The regulator of ribonuclease activity B domain-containing protein from Xanthomonadaceae posed a problem of mixed chemistry. Its site combined a helical face, a stretch of sheet and the adjoining loops, with acidic and other polar groups lying among aromatic and aliphatic side chains. A nanobody had to cover the nonpolar surface while finding partners for the polar groups it displaced from water.

Target sequence: MNISSGLLALGFLFATTPGHAASVAERQDASVIEHLKDAGSDLSKPHNIDFFFYFPDQASANAAAIDLRTLGYRIVGIAPTSDESAWHLKALRSMVPELAAMNQSTRELNALAARHGGEYDGWGTSVVD

Starting nanobody: QVQLVESGGGLVQPRGSLRLSCAASGFTLSYFRMSWYRQAPGKEREMVSTISSSGRYTNYSDSVKGRFTISRDNAKNTVYLHMNSLKPEDTAVYYCNAENLPDPPWGQGTQVTVSS

Computed backbone of the complex, before any changes:
Amino acid sequence: MNISSGLLALGFLFATTPGHAASVAERQDASVIEHLKDAGSDLSKPHNIDFFFYFPDQASANAAAIDLRTLGYRIVGIAPTSDESAWHLKALRSMVPELAAMNQSTRELNALAARHGGEYDGWGTSVVD
Amino acid sequence: QVQLVESGGGLVQPRGSLRLSCAASGFTLSYFRMSWYRQAPGKEREMVSTISSSGRYTNYSDSVKGRFTISRDNAKNTVYLHMNSLKPEDTAVYYCNAENLPDPPWGQGTQVTVSS
Repeated sequence: MNISSGLLALGFLFATTPGHAASVAERQDASVIEHLKDAGSDLSKPHNIDFFFYFPDQASANAAAIDLRTLGYRIVGIAPTSDESAWHLKALRSMVPELAAMNQSTRELNALAARHGGEYDGWGTSVVD
Repeated sequence: QVQLVESGGGLVQPRGSLRLSCAASGFTLSYFRMSWYRQAPGKEREMVSTISSSGRYTNYSDSVKGRFTISRDNAKNTVYLHMNSLKPEDTAVYYCNAENLPDPPWGQGTQVTVSS
């Protein structure tokens, strides 16, 4: 029985097989979108999306904030954790929470955080009717 | 369905210890920042502690800092709150929550009572 439905010829030396497993980051974004949909949000509309980060020190957080602004994010706040072991950063951007767009943002933000010795800790938003 | 089930509460003497557990079902806990909240009778729910999705970063309210420790076991889909040096003021219903969710699926909570 021949089920092959075409060539995956575009873009990669590594052929993806049918049913390629989503990366952890892709599954995380899909999970948040699923919960947003289940909560009654209109996923066709822009949402004010919060993006969460941790950095080892204030200087790293401030440097990351400059890069985030260059990418079009607004910095909501930078503050130390209660034990001052890290600094958390919250950024905001208005965008439609489409899976491909969120996956792209997640890849970019993971890389940005890593360049500054920090961690991107996902996104969240409020329901939009 | 997404559910969070808190357990491990009970009646304990002052300066005692308890470990609370929060078991998640219907979603993968490791994707989310997790928190513990508490609510005493007649008071508003307040944040107690937060842990990043990786578990690398934690935060605590001033009232519990140095006495409580949040941890997670992502393989068991579970978050813990280790409570030491308990005081009567810690008497409350304790809830866990996933901070990235827009409409958090609060569980029934677990009662902690510290005798006077």

All structures and outcomes were computed, with the effect of each replacement inferred from how favorable the predicted interface appeared; nothing was measured. Residues are numbered sequentially along each chain, without an antibody numbering scheme.

## Variant 1: position 54

Against the starting design, asparagine in place of Ser54 was predicted to win on binding, and it was carried forward. Both side chains, in the binder's CDR2, hydrogen-bonded to the target's Glu119. The longer amide may have met the carboxylate at a better angle. Elsewhere, the binder's Arg33 gained a hydrogen bond to the target's Tyr54.

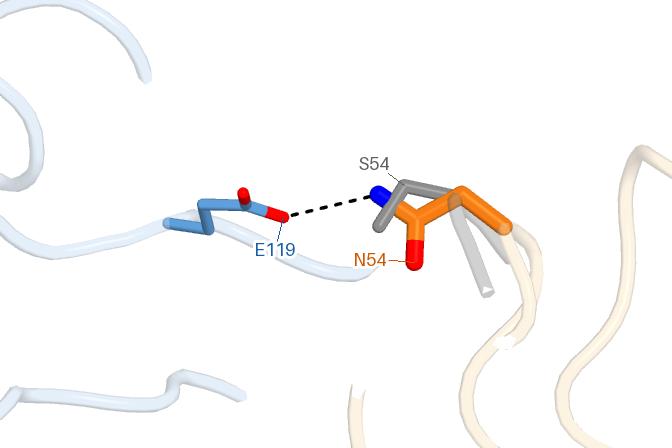
Asparagine in place of Ser54 beside the target's Glu119, with the old side chain gray, the new one orange and target residues blue. The close-ups each come from a single predicted structure, whose polar contacts are dashed; the discussion ignores those that don't recur across predictions.

## Variant 2: position 52

With threonine in place of Ser52, the binder was expected to bind more loosely than the best design so far. This CDR2 serine rested against the target's Tyr54, and threonine touched Asp121 as well. The added methyl group may have crowded a confined spot.

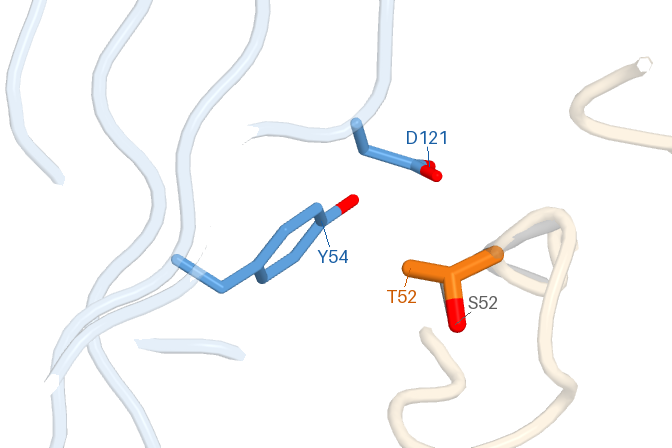
Threonine in place of Ser52, with the target's Tyr54 and Asp121.

## Variant 3: position 52

Glycine in place of Ser52 was predicted to weaken binding. Where serine had lain against the target's Tyr54, glycine hardly reached that ring or Asp121. Removing the side chain presumably left a gap, or made the loop more flexible.

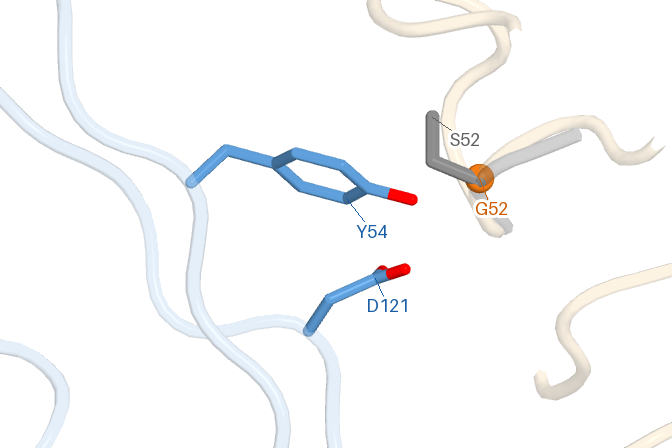
Glycine in place of Ser52, with the target's Tyr54 and Asp121.

## Variant 4: positions 27, 59 and 102

Tyrosine in place of Phe27, serine in place of Asn59 and alanine in place of Pro102 together lost to the best design so far in predicted binding. Either ring at CDR1 position 27 only grazed the target's His35. In CDR2, serine gave up asparagine's hydrogen bonds to the target's Ser82 and leaned on Thr81. In CDR3, alanine traded proline's packing against the target's His35 and Leu36 for a backbone hydrogen bond to His35 and contact with Ser126. The loss could not be assigned to one replacement.

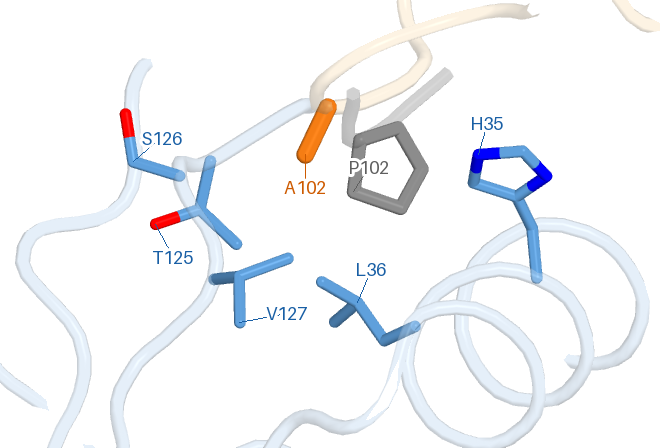
Alanine in place of Pro102, with the target's His35, Leu36, Thr125, Ser126 and Val127.

## Variant 5: position 52

With glutamate in place of Ser52, the binder was expected to bind far more loosely. Glutamate kept contact with the target's Tyr54 but brought a negative charge close to its Glu119 and Asp121. Repulsion among the carboxylates probably compounded the difficulty of fitting a larger residue.

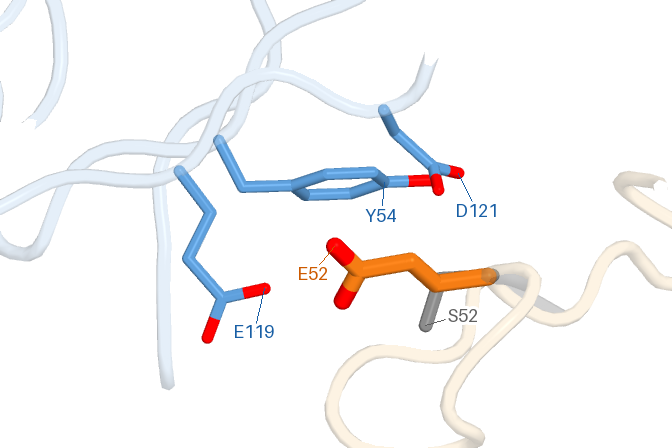
Glutamate in place of Ser52, with the target's Tyr54, Glu119 and Asp121.

## Variant 6: position 56

Threonine in place of Arg56 was predicted to leave binding about the same, and it was not kept. The CDR2 arginine formed a salt bridge with the target's Glu119, which threonine scarcely reached. The bridge may have added little because other binder groups already served that carboxylate.

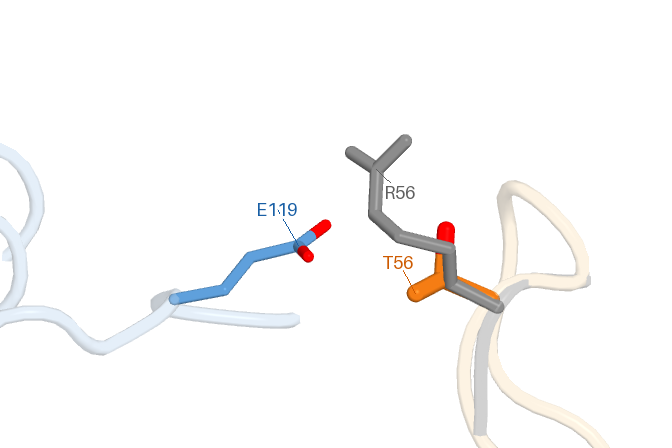
Threonine in place of Arg56, with the target's Glu119.

## Variant 7: position 103

Serine in place of Asp103 roughly tied with the best design so far in modelled binding, so aspartate stayed. This CDR3 position lost most of its contact with the target's Val127, suggesting that the contact contributed little.

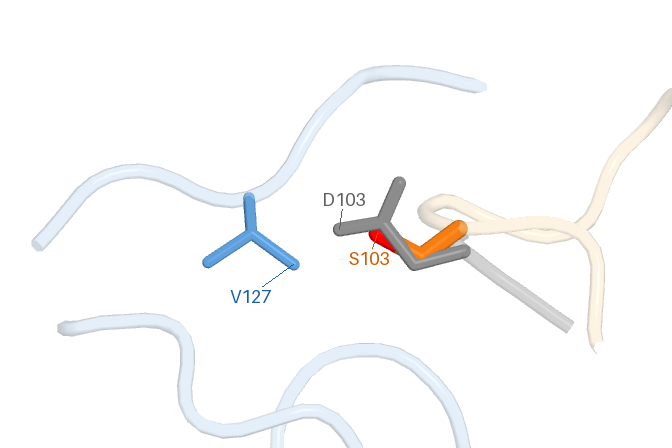
Serine in place of Asp103, with the target's Val127.

## Variant 8: positions 31, 54 and 103

With phenylalanine in place of Tyr31, tryptophan in place of Asn54 and asparagine in place of Asp103, the binder was expected to bind more loosely. In CDR1, phenylalanine still lay along the target's Arg27, Gln28 and Ser31, but lacked the hydroxyl that had bonded to Arg27. Tryptophan exchanged the hydrogen bond to the target's Glu119 for contact with Val24, and asparagine only brushed its Ala39 and Val127. The lost polar pairings were a plausible cause, though none was isolated.

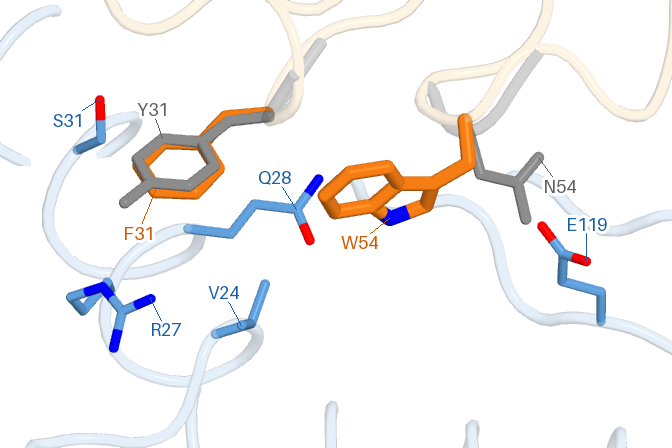
Phenylalanine in place of Tyr31 and tryptophan in place of Asn54, with the target's Val24, Arg27, Gln28, Ser31 and Glu119.

## Variant 9: position 30

Glutamate in place of Ser30 left predicted binding essentially unchanged and was set aside. Serine skimmed the target's Gln28, and glutamate skimmed both Gln28 and Val24. At this CDR1 margin, the new charge probably remained in water.

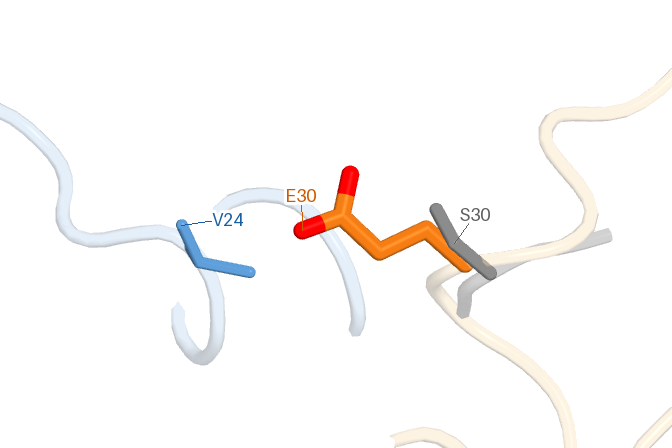
Glutamate in place of Ser30, with the target's Val24.

## Variant 10: position 101

Against the best design so far, phenylalanine in place of Leu101 was predicted to win on binding, and it was adopted. Both CDR3 side chains lay against the target's His35, and the binder's Phe32 now joined in. Broader coverage of the imidazole may have outweighed the loss of the hydrogen bonds from the binder's Tyr31 to the target's Arg27 and from its Arg33 to the target's Tyr54.

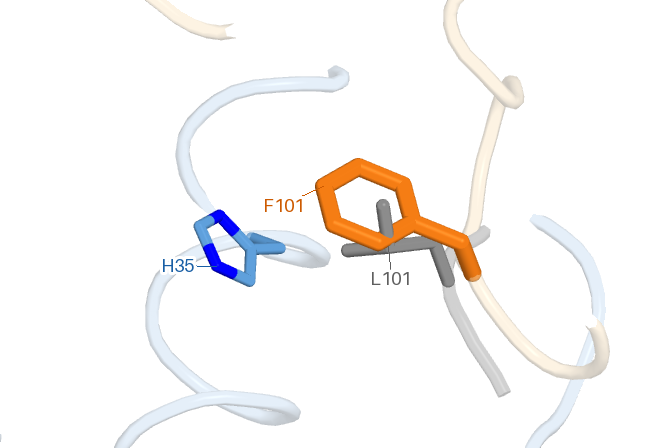
Phenylalanine in place of Leu101, with the target's His35.

## Variant 11: positions 31, 101 and 103

With tryptophan in place of Tyr31, tyrosine in place of Phe101 and tyrosine in place of Asp103, the binder was expected to bind more loosely. Tryptophan covered the same helical residues as before. The binder's Tyr101 added a hydrogen bond to the target's His35, and its Tyr103 settled against His35 and Ala39, while its Pro102 left His35. These largely richer contacts did not explain the decline.

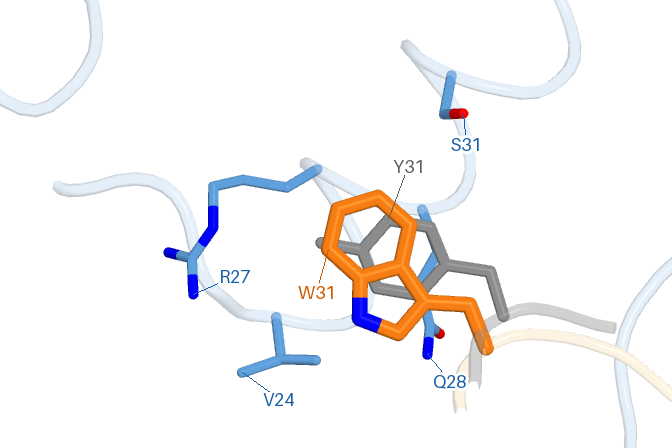
Tryptophan in place of Tyr31, with the target's Val24, Arg27, Gln28 and Ser31.

## Variant 12: position 53

Isoleucine in place of Ser53 was predicted to leave binding about the same, and serine was retained. This CDR2 position lost its side-chain hydrogen bond to the target's Asp121 but kept the backbone one. Isoleucine's packing against that aspartate, along with hydrogen bonds restored at the binder's Tyr31 and Arg33, may have compensated.

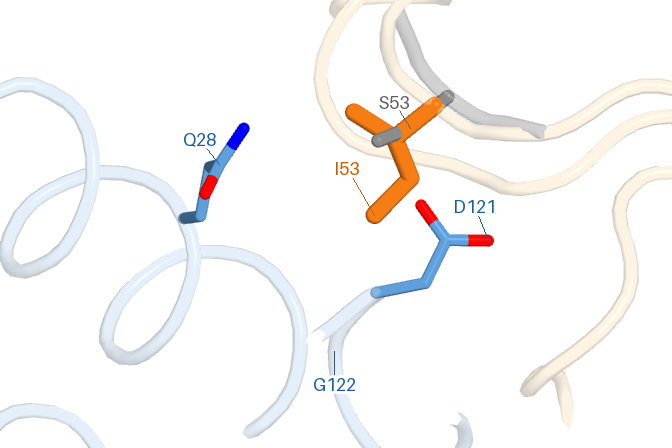
Isoleucine in place of Ser53, with the target's Gln28, Asp121 and Gly122.

## Variant 13: positions 26, 31 and 57

Aspartate in place of Gly26, alanine in place of Tyr31 and tryptophan in place of Tyr57 together lost to the best design so far in computed binding. Position 26 in CDR1 gave up a faint contact with the target's His35. Alanine touched only the target's Gln28, uncovering Arg27 and Ser31. In CDR2, tryptophan preserved packing with the target's Tyr54, Ala86 and Glu119 and added a hydrogen bond to the last. The missing ring at position 31 was a reasonable but unproven cause.

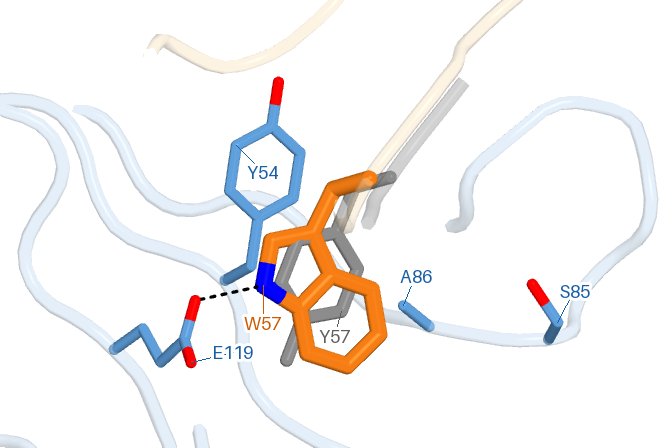
Tryptophan in place of Tyr57, with the target's Tyr54, Ser85, Ala86 and Glu119.

## Variant 14: position 59

With serine in place of Asn59, now alone, the binder was expected to bind more loosely. Asparagine hydrogen-bonded to both the backbone and side chain of the target's Ser82, whereas serine hardly met Thr81 or Ser82. It was apparently too short to bridge to this loop, which may also have contributed to the fourth variant's loss.

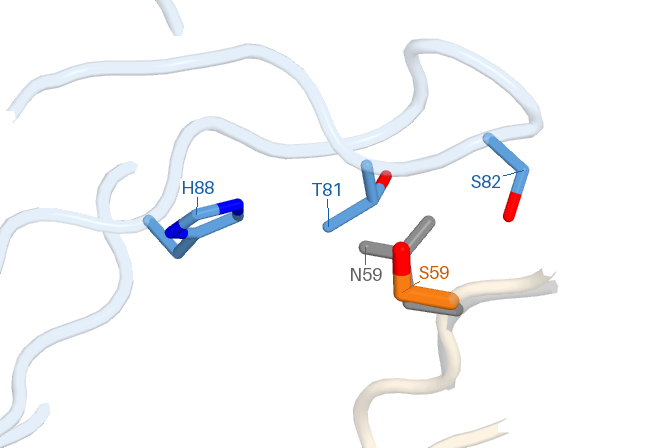
Serine in place of Asn59, with the target's Thr81, Ser82 and His88.

## Variant 15: positions 28, 101 and 104

Aspartate in place of Thr28, leucine in place of Phe101 and tyrosine in place of Pro104 were together predicted to strengthen binding, and all were carried forward. Position 28 in CDR1 made no lasting target contact either way. The restored leucine now reached the target's Val32 and Leu36 as well as His35, although the binder's Pro102 withdrew from the latter pair. Tyrosine met the target's Ala39, where proline had held no contact. CDR3 seemed to have resettled along the helix, but no single replacement could be credited.

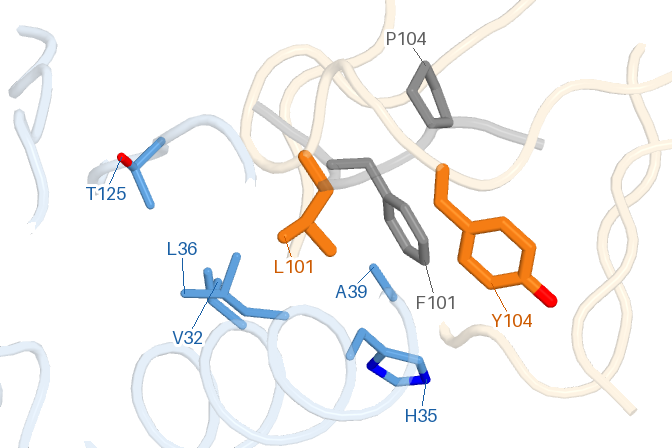
Leucine in place of Phe101 and tyrosine in place of Pro104, with the target's Val32, His35, Leu36, Ala39 and Thr125.

## Variant 16: positions 31, 57 and 104

Glutamate in place of Tyr31, isoleucine in place of Tyr57 and arginine in place of Tyr104 together lost to the best design so far in predicted binding. Glutamate touched the target's Gln28 and hydrogen-bonded to its Ser31, but abandoned Arg27. Isoleucine kept the target's Tyr54 and Ala86 but lost Glu119, and arginine left its Ala39. Any of the missing rings could have mattered.

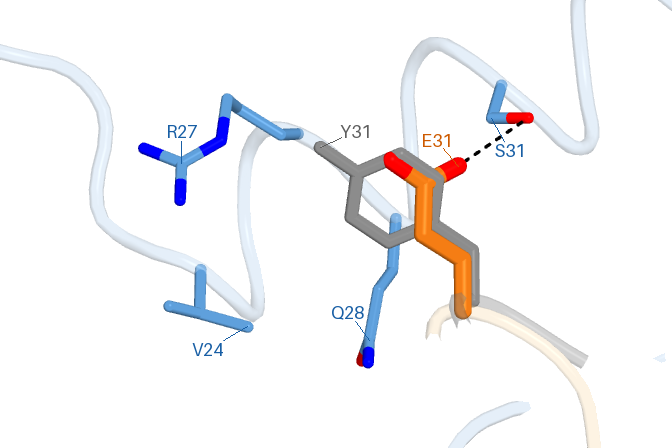
Glutamate in place of Tyr31, with the target's Val24, Arg27, Gln28 and Ser31.

## The resulting design

The fifteenth variant was the best overall, with a confidently modelled interface and far stronger predicted binding than the start. It carried aspartate in place of Thr28, asparagine in place of Ser54 and tyrosine in place of Pro104.

Final sequence: QVQLVESGGGLVQPRGSLRLSCAASGFDLSYFRMSWYRQAPGKEREMVSTISSNGRYTNYSDSVKGRFTISRDNAKNTVYLHMNSLKPEDTAVYYCNAENLPDYPWGQGTQVTVSS

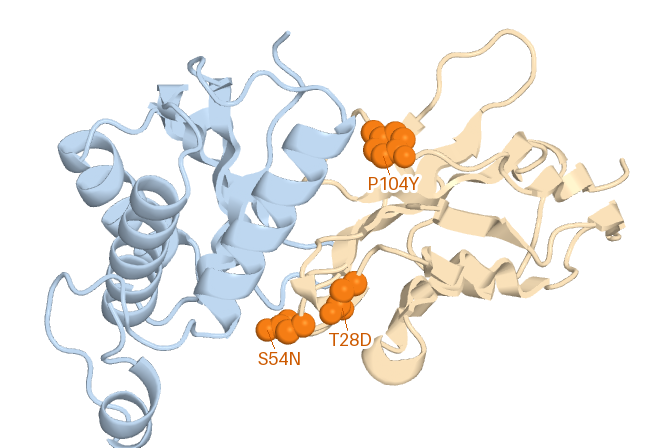
The final complex, with the target pale blue, the binder pale orange and side chains that differ from the start as orange spheres.

At the target's sheet, the predictions favored hydrogen-bond donors facing Glu119 and Asp121. The binder's Asn54 and Tyr57 met the former, and its Arg33, never varied, formed a salt bridge with the latter. Binder position 52 did best with serine, while Asn59 had the reach to bond with the target's Ser82 loop.

Along the target's helix, the favored design placed Tyr31 over Arg27, Gln28 and Ser31, a hydrophobic residue at position 101 against His35, and Tyr104 against Ala39. Whether leucine or phenylalanine suited position 101 appeared to depend on its neighbors. Every variant that replaced the binder's Tyr31 fared worse, though always with other changes present.

Binder positions 30, 53, 56 and 103 each tolerated a replacement without benefit. The predictions argued against shortening Asn59, against removing or enlarging the side chain at position 52, and most strongly against placing an acid there, beside the target's own carboxylates.